User: How does this nanobody sit on its target, the lichenan-specific phosphotransferase enzyme IIB component from Bacillota?

Target: MGKRRIMLACVAGMSTSLLVSKMQKAAQEKNMDIEIFAVPAPEAMEEIKKELVDAVLLGPQVRFMEPDFKQQLEPQGIVVGVIPMLDYGMMNGSKVLEFAVNLLEK

Starting nanobody: QVQLVETGGGLVQPGGSLKLSCAASGSISSFLAMGWYRQAPGKQRELVATMNRDGLTYSEDSVKGRFTISRDNAKNTVYLQMNSLKPEDTAVYYCNARIRYGGPEEYWGQGTQVTVSS

Predicted structure:
Amino acid sequence: MGKRRIMLACVAGMSTSLLVSKMQKAAQEKNMDIEIFAVPAPEAMEEIKKELVDAVLLGPQVRFMEPDFKQQLEPQGIVVGVIPMLDYGMMNGSKVLEFAVNLLEK
Amino acid sequence: QVQLVETGGGLVQPGGSLKLSCAASGSISSFLAMGWYRQAPGKQRELVATMNRDGLTYSEDSVKGRFTISRDNAKNTVYLQMNSLKPEDTAVYYCNARIRYGGPEEYWGQGTQVTVSS
Repeated sequence: MGKRRIMLACVAGMSTSLLVSKMQKAAQEKNMDIEIFAVPAPEAMEEIKKELVDAVLLGPQVRFMEPDFKQQLEPQGIVVGVIPMLDYGMMNGSKVLEFAVNLLEK
Repeated sequence: QVQLVETGGGLVQPGGSLKLSCAASGSISSFLAMGWYRQAPGKQRELVATMNRDGLTYSEDSVKGRFTISRDNAKNTVYLQMNSLKPEDTAVYYCNARIRYGGPEEYWGQGTQVTVSS
């Protein structure tokens, strides 16, 4: 049994690292078996080739990449979504985690 | 464990056609995705075409318009129709399946050789 793997593809920076940490904490509090990590958006496609993921969450600053990501990744069985701007700006790890889980369940 | 078996490879002249088949030991309607990859000598394995459970497809730019992925759920088989073959298409073609058992799992076939040469 493997765990779900969620990649955030965002602009690099401390805000993204903090959001990941808050999402990891929220997952632990809910006893979810989920691996969460971030990569710079330009590197995301190459990183997915190296290691399979279940979901890619795009940061709002790279929303323009969503059509290309969906076109390439959804046929491979990987779900793609854009993190809501409010939840990203507020660093709301619990809401972003909920967003990811909803994508995986549908 | 899922087994994937590719057939249909062979030698063909430029401009010719081949149809590859990949039979799965499980019900492919439940897989997340199936697809075809290829590896030419001295090169990295590259994606050729994939199809997910909903029937969405993606094909690499070098093969768009020439290769078509399809499936037959009743036969648990995915196909790659390869038309207008070029010497650059020479490679071992691998079938791939992505399945979910609590996390992403990936299975590969043994590969089938496609050689395009006059």

Expert: With each chain numbered sequentially, the binder's Ala33 in CDR1 and Thr50, Asn52 and Tyr58 in CDR2 gather around the target's helical stretch from Gln71 to Gln76. CDR3 reaches target Gln76 and the loop residues Gly2, Leu52 and Asp54. All structures and binding effects here are computed, and none is measured.

User: What does G102Q do?

Expert: It is predicted to be neutral, so the starting design remains the incumbent. Gly102 in CDR3 only skims the target's N-terminus, and glutamine likewise just brushes target Met1 and Gly2.

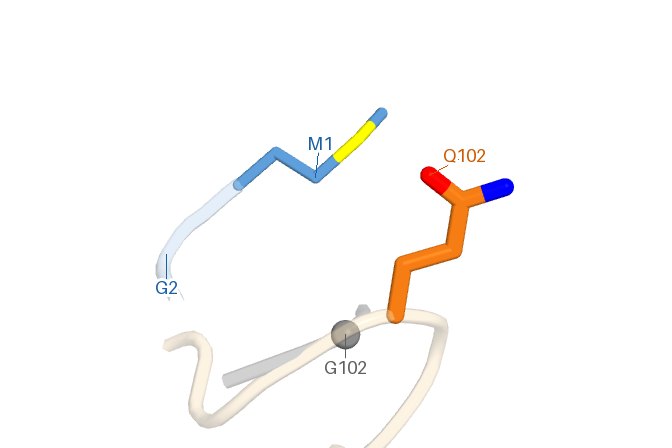
G102Q beside target Met1 and Gly2, with the old side chain gray, the new one orange and target residues blue. Each close-up shows one of several predicted models, with close polar atoms joined by dashes; the text goes by what most predictions agree on, which may be fewer bonds.

User: And N52Y, in CDR2?

Expert: Computed binding goes down sharply. Asn52 lies against target Glu74 and Pro75 and hydrogen-bonds to their backbone, while the variant has no reliable placement. A bulky ring probably cannot fit where the small amide does.

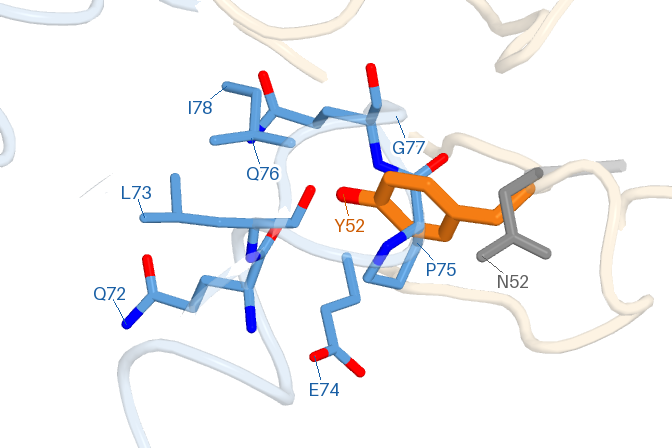
N52Y overlaid on the earlier pose, near target Glu74, Pro75 and Gln76.

User: What about N52R/Y101F?

Expert: The pair scores far below the incumbent and cannot be docked with confidence. Tyr101 only grazes the target beforehand, so losing Asn52 again is the likelier cause, though neither replacement is tested alone.

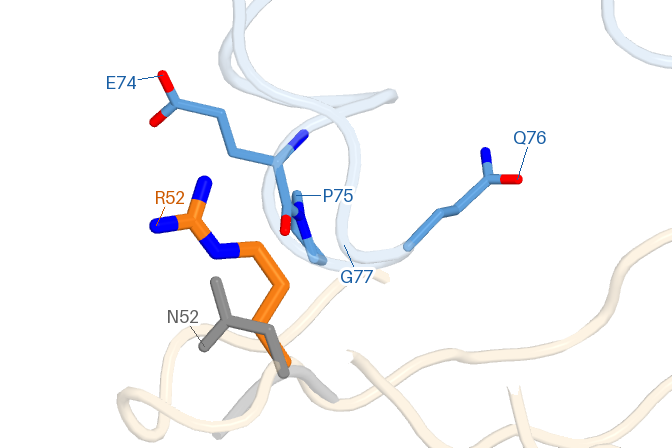
N52R overlaid on the earlier pose, beside target Glu74 through Gly77.

User: How does L56E/E106Q fare?

Expert: It comes out ahead in the prediction and becomes the incumbent. In CDR3, Gln106 rests against target Leu52, where Glu106 has no steady partner. Binder Leu47 also meets target Gln76, and Thr50 bonds to the backbone of target Pro75. In CDR2, Glu56 trades leucine's faint contacts for a seemingly awkward spot near the like-charged target Glu74. Neither replacement can be credited separately.

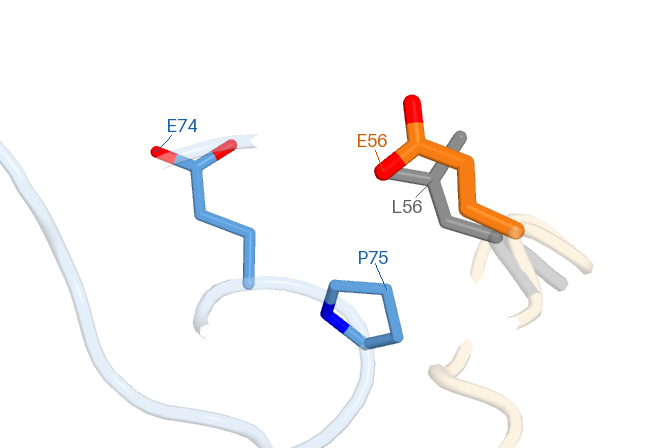
L56E beside target Glu74 and Pro75.

User: What happens with R98E/G103K?

Expert: This variant is computed to be strongly unfavorable, with no dependable pose. Gly103 has little contact, but Arg98 forms a salt bridge with target Asp54 and bonds to the backbone of target Gln76 and Gly77. Reversing its charge plausibly repels Asp54, though the lysine may contribute.

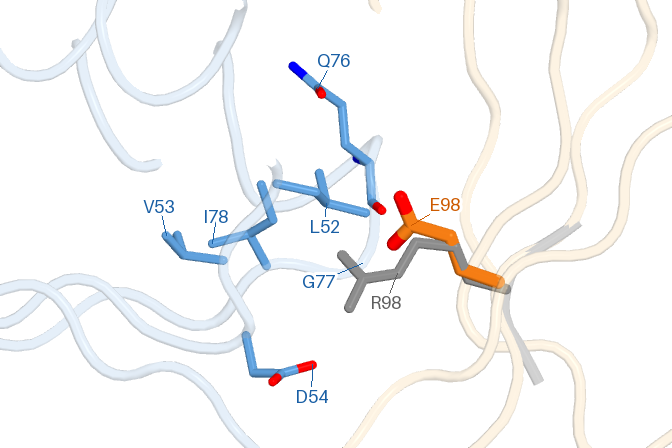
R98E overlaid on the earlier pose, near target Leu52, Asp54 and Gln76.

User: And E105Y?

Expert: It falls far behind in the prediction. Glu105 in CDR3 sits near target Asp54, so removing its charge might seem helpful, yet the variant has no trustworthy placement. The contacts do not explain this.

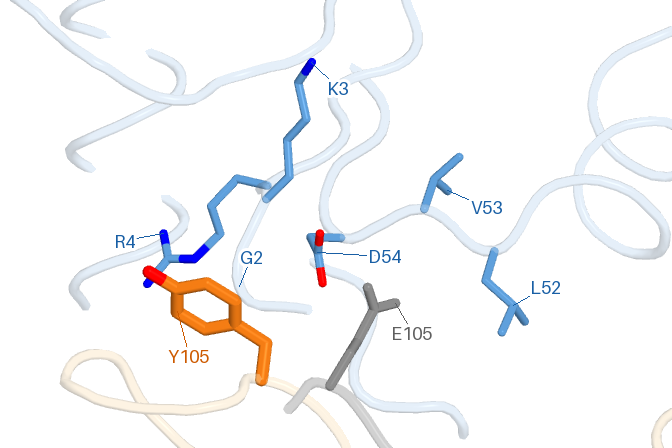
E105Y with target Gly2, Arg4, Leu52 and Asp54.

User: What does G102S do?

Expert: It is predicted to be highly deleterious. Gly102 merely brushes target Arg4, but serine leaves the binding mode uncertain. Since glutamine is tolerated here in the starting design, a strict need for glycine is a poor explanation.

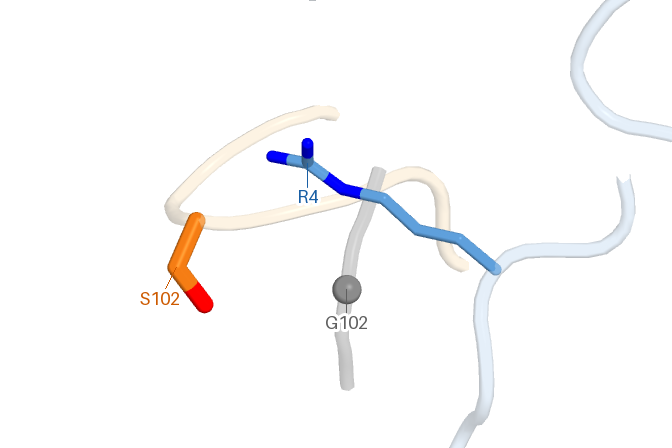
G102S overlaid on the earlier pose, beside target Arg4.

User: How about P104I?

Expert: Computed binding goes up, and the replacement joins L56E/E106Q in the incumbent. Pro104 has no steady contact by this stage, whereas Ile104 lies against target Leu52 and Asp54 and bonds to Asp54 through its backbone. Isoleucine offers a branched hydrophobic side chain and the backbone NH that proline lacks, and either may help. Binder Tyr101 also gains a backbone bond with target Gly2.

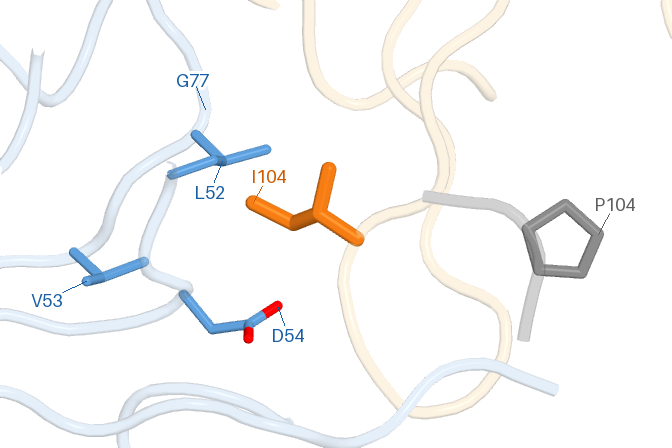
P104I near target Leu52 and Asp54, with the old binder overlaid on the new pose.

User: What comes of G103A/I104E?

Expert: The pair scores level with the incumbent, which stays. Glu104 gives up isoleucine's contacts, while Ala103 shifts a backbone bond from target Gly2 to Lys3 and meets target Arg5. Binder Arg98 gains a salt bridge with target Asp54, so gains may offset losses.

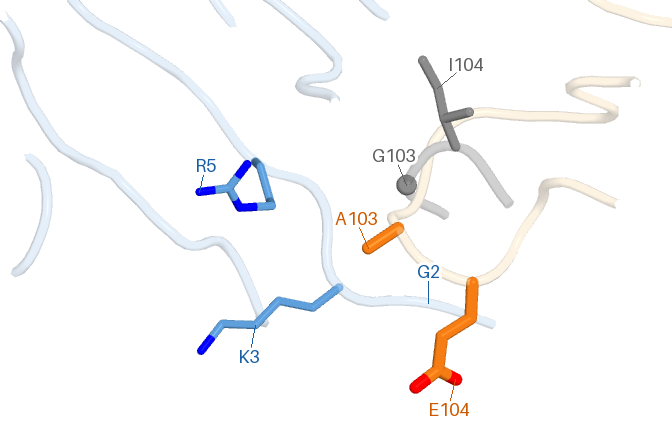
G103A/I104E near target Gly2, Lys3 and Arg5, with the old binder overlaid on the new pose.

User: And Q106I?

Expert: Predicted binding drops steeply. Although more hydrophobic, isoleucine hardly reaches target Leu52, which glutamine leans on. Binder Ile104 also loses that leucine, and Tyr101 and Gly103 lose their backbone bonds to target Gly2. Branching close to the backbone may distort CDR3.

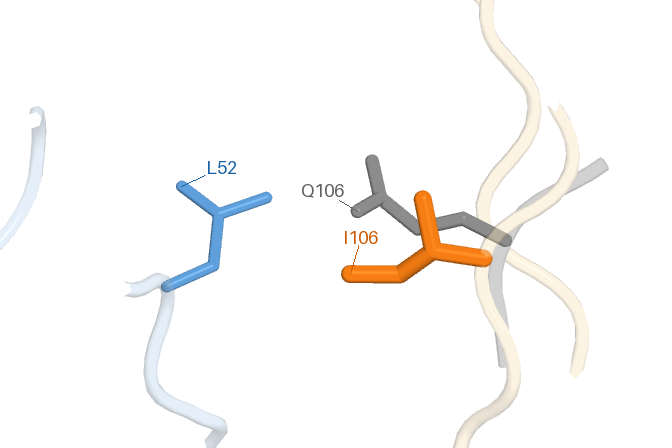
Q106I beside target Leu52.

User: What about R98G?

Expert: It is computed to be very unfavorable. Arg98 spans target Leu52 and the backbone of Gln76, and with glycine no convincing pose emerges. The long side chain probably ties these two patches together.

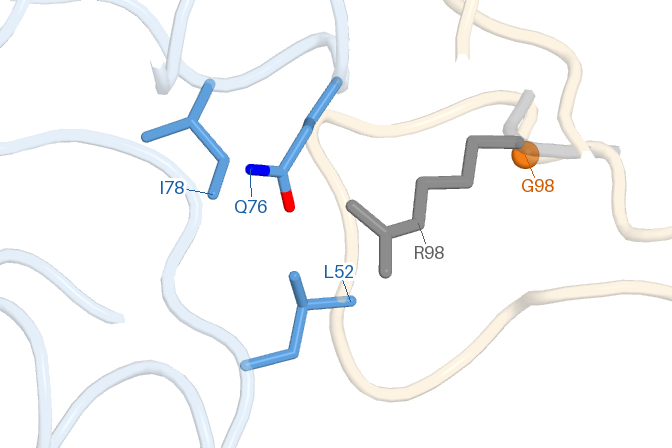
R98G overlaid on the earlier pose, near target Leu52, Gln76 and Ile78.

User: How does E105Y fare now that Ile104 is present?

Expert: It scores below the incumbent. Glu105 hydrogen-bonds to the backbone of target Gly2, and tyrosine bonds to and lies against both Met1 and Gly2. The added contacts leave the decline unexplained.

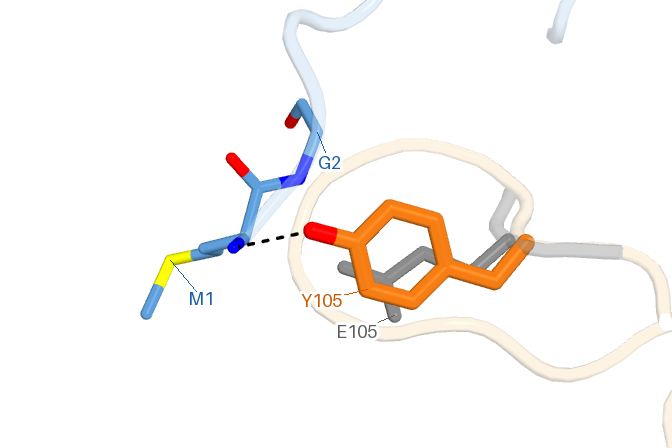
E105Y beside target Met1 and Gly2.

User: And T50Q/T57V, in CDR2?

Expert: This variant comes out far behind in the prediction, without a reliable pose. Thr57 is peripheral, but Thr50 bonds to the backbone of target Pro75 and nestles against Gln76. A longer glutamine may crowd that spot, although the two effects cannot be separated.

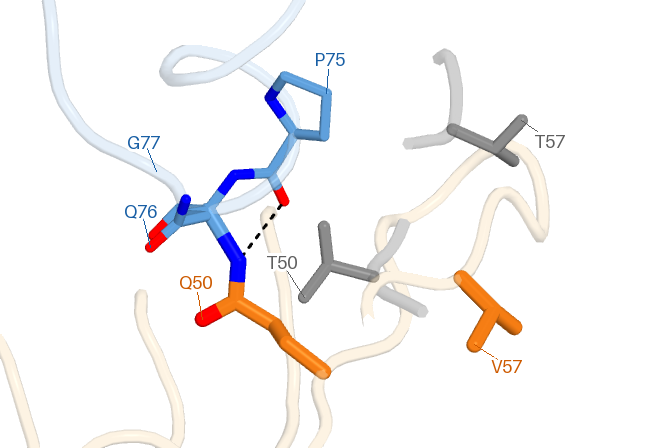
T50Q/T57V with target Pro75, Gln76 and Gly77.

User: What does E105R do?

Expert: It is predicted to be beneficial and is carried into the incumbent. Arginine gives up glutamate's bond to target Gly2 and finds no steady partner, so direct contacts do not explain the gain. A positive charge may suit the surroundings of target Asp54, something uncharged tyrosine cannot offer.

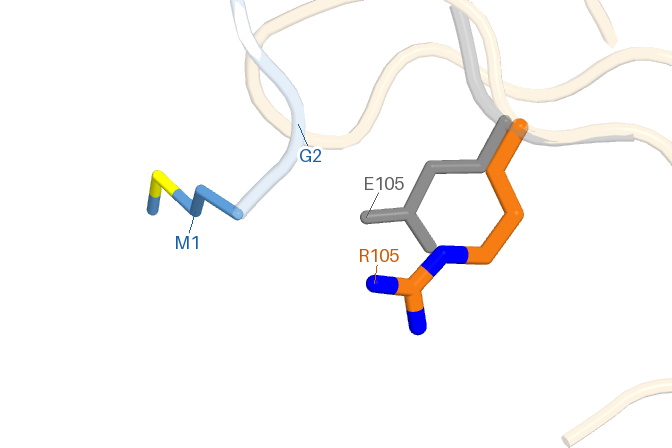
E105R beside target Met1 and Gly2.

User: How about R98I?

Expert: Computed binding goes down by a wide margin. Isoleucine touches target Gln76 but loses arginine's bond to that backbone and its contact with target Leu52. Binder Leu47 also parts from Gln76. Hydrophobic bulk apparently cannot replace arginine's reach and hydrogen bonding.

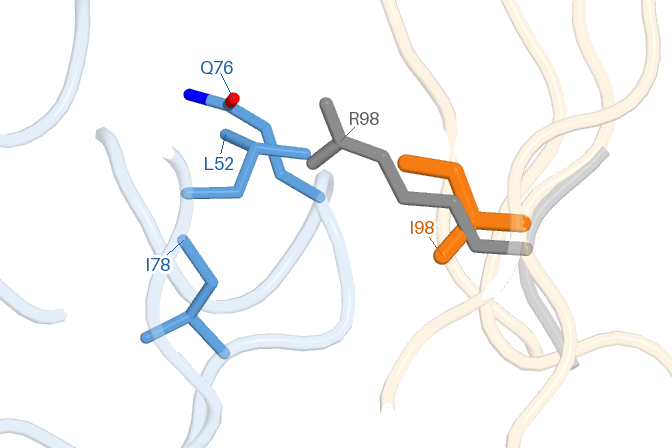
R98I with target Leu52, Gln76 and Ile78.

User: And Y58Q?

Expert: It is computed to be unfavorable. Both side chains lie against target Gln72 and Pro75, so the partners are unchanged. A flat aromatic ring may simply cover proline better than a flexible amide does.

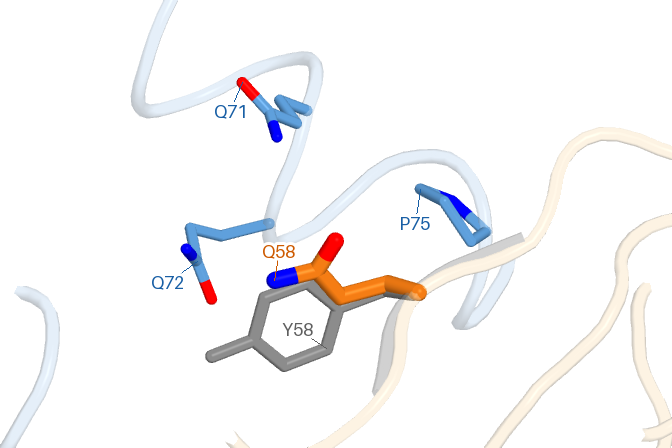
Y58Q with target Gln71, Gln72 and Pro75.

User: What about L32N/A33S, in CDR1?

Expert: The pair comes out behind in the prediction. Position 32 stays at the fringe near target Gly77, and Ser33 adds a bond to the backbone of target Gln76. However, binder Tyr101 loses target Met1 and Gln106 loses target Leu52, which may outweigh the new contacts.

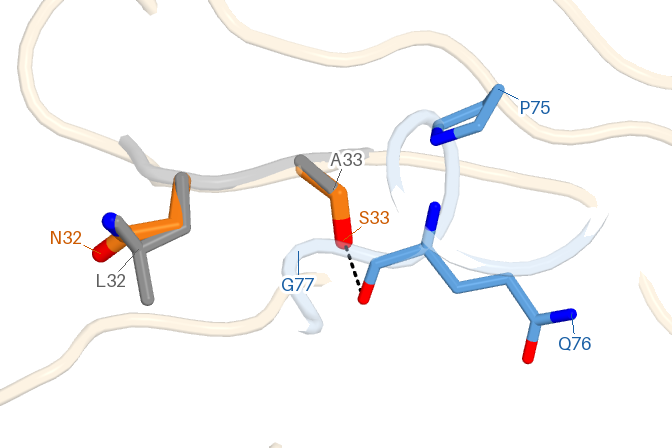
L32N/A33S with target Pro75, Gln76 and Gly77.

User: What does I104E do alone?

Expert: It scores far below the incumbent. Glutamate loses isoleucine's hold on target Leu52 and Asp54, perhaps repelled by the aspartate, and binder Arg100 loses its salt bridge there. The neutral result for G103A/I104E suggests that Ala103 compensates, although that variant also differs at position 105.

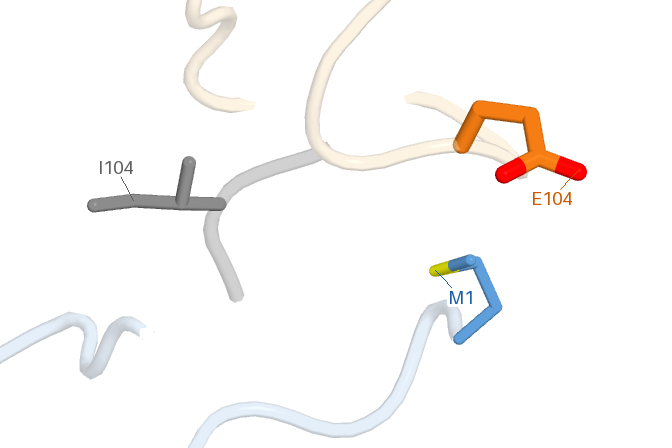
I104E with target Met1, the old binder overlaid on the new pose.

User: And R100S?

Expert: It is predicted to be deleterious. Arg100 in CDR3 pairs with target Asp54, whereas the short, uncharged serine makes no lasting contact. The missing salt bridge is the likely cost.

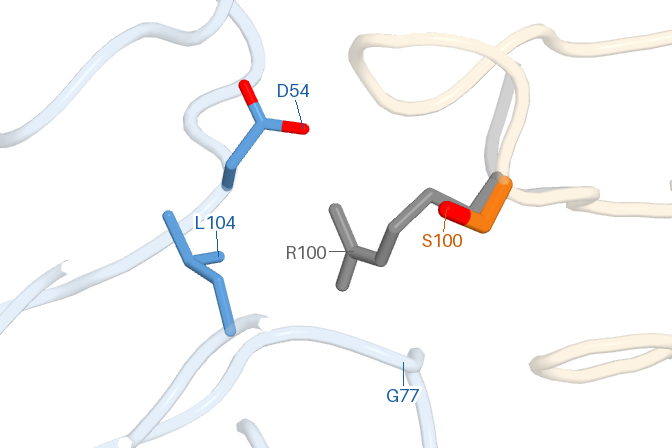
R100S with target Asp54, Gly77 and Leu104.

User: Which design is best overall, and what does this target want?

Expert: The best carries L56E/P104I/E105R/E106Q, and its computed binding is far above that of the start, with a confidently modelled interface.

Final nanobody: QVQLVETGGGLVQPGGSLKLSCAASGSISSFLAMGWYRQAPGKQRELVATMNRDGETYSEDSVKGRFTISRDNAKNTVYLQMNSLKPEDTAVYYCNARIRYGGIRQYWGQGTQVTVSS

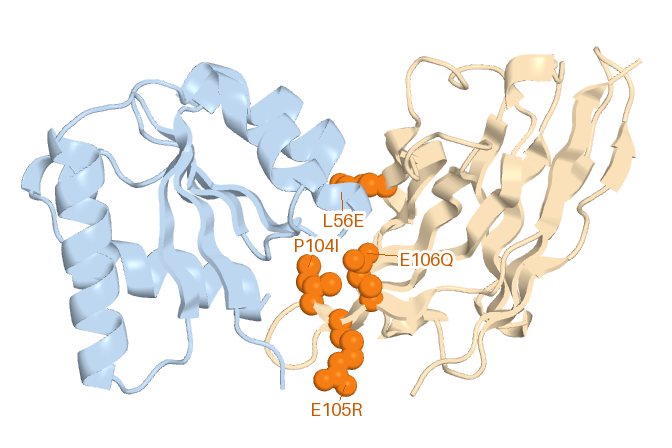
The final complex, with the target pale blue, the binder pale orange and side chains that differ from the start as orange spheres.

The predictions favor a binder that holds two patches. Around target Glu74 to Gln76, they favor compact residues, with Ala33 making close contact and Thr50 and Asn52 bonding to the target backbone, flanked by Leu47 and an aromatic Tyr58.

Around target Leu52 and Asp54, they favor a hydrophobic Ile104, an uncharged Gln106 and a positive Arg100, with Arg98 linking the patches and the backbone of Tyr101 and Gly103 holding target Gly2. Arginine is also preferred at 105, despite having no steady contact.

They disfavor larger side chains at binder positions 50 and 52, loss of arginine at 98 or 100, glutamate alone at 104, serine at 102, tyrosine at 105 and isoleucine at 106.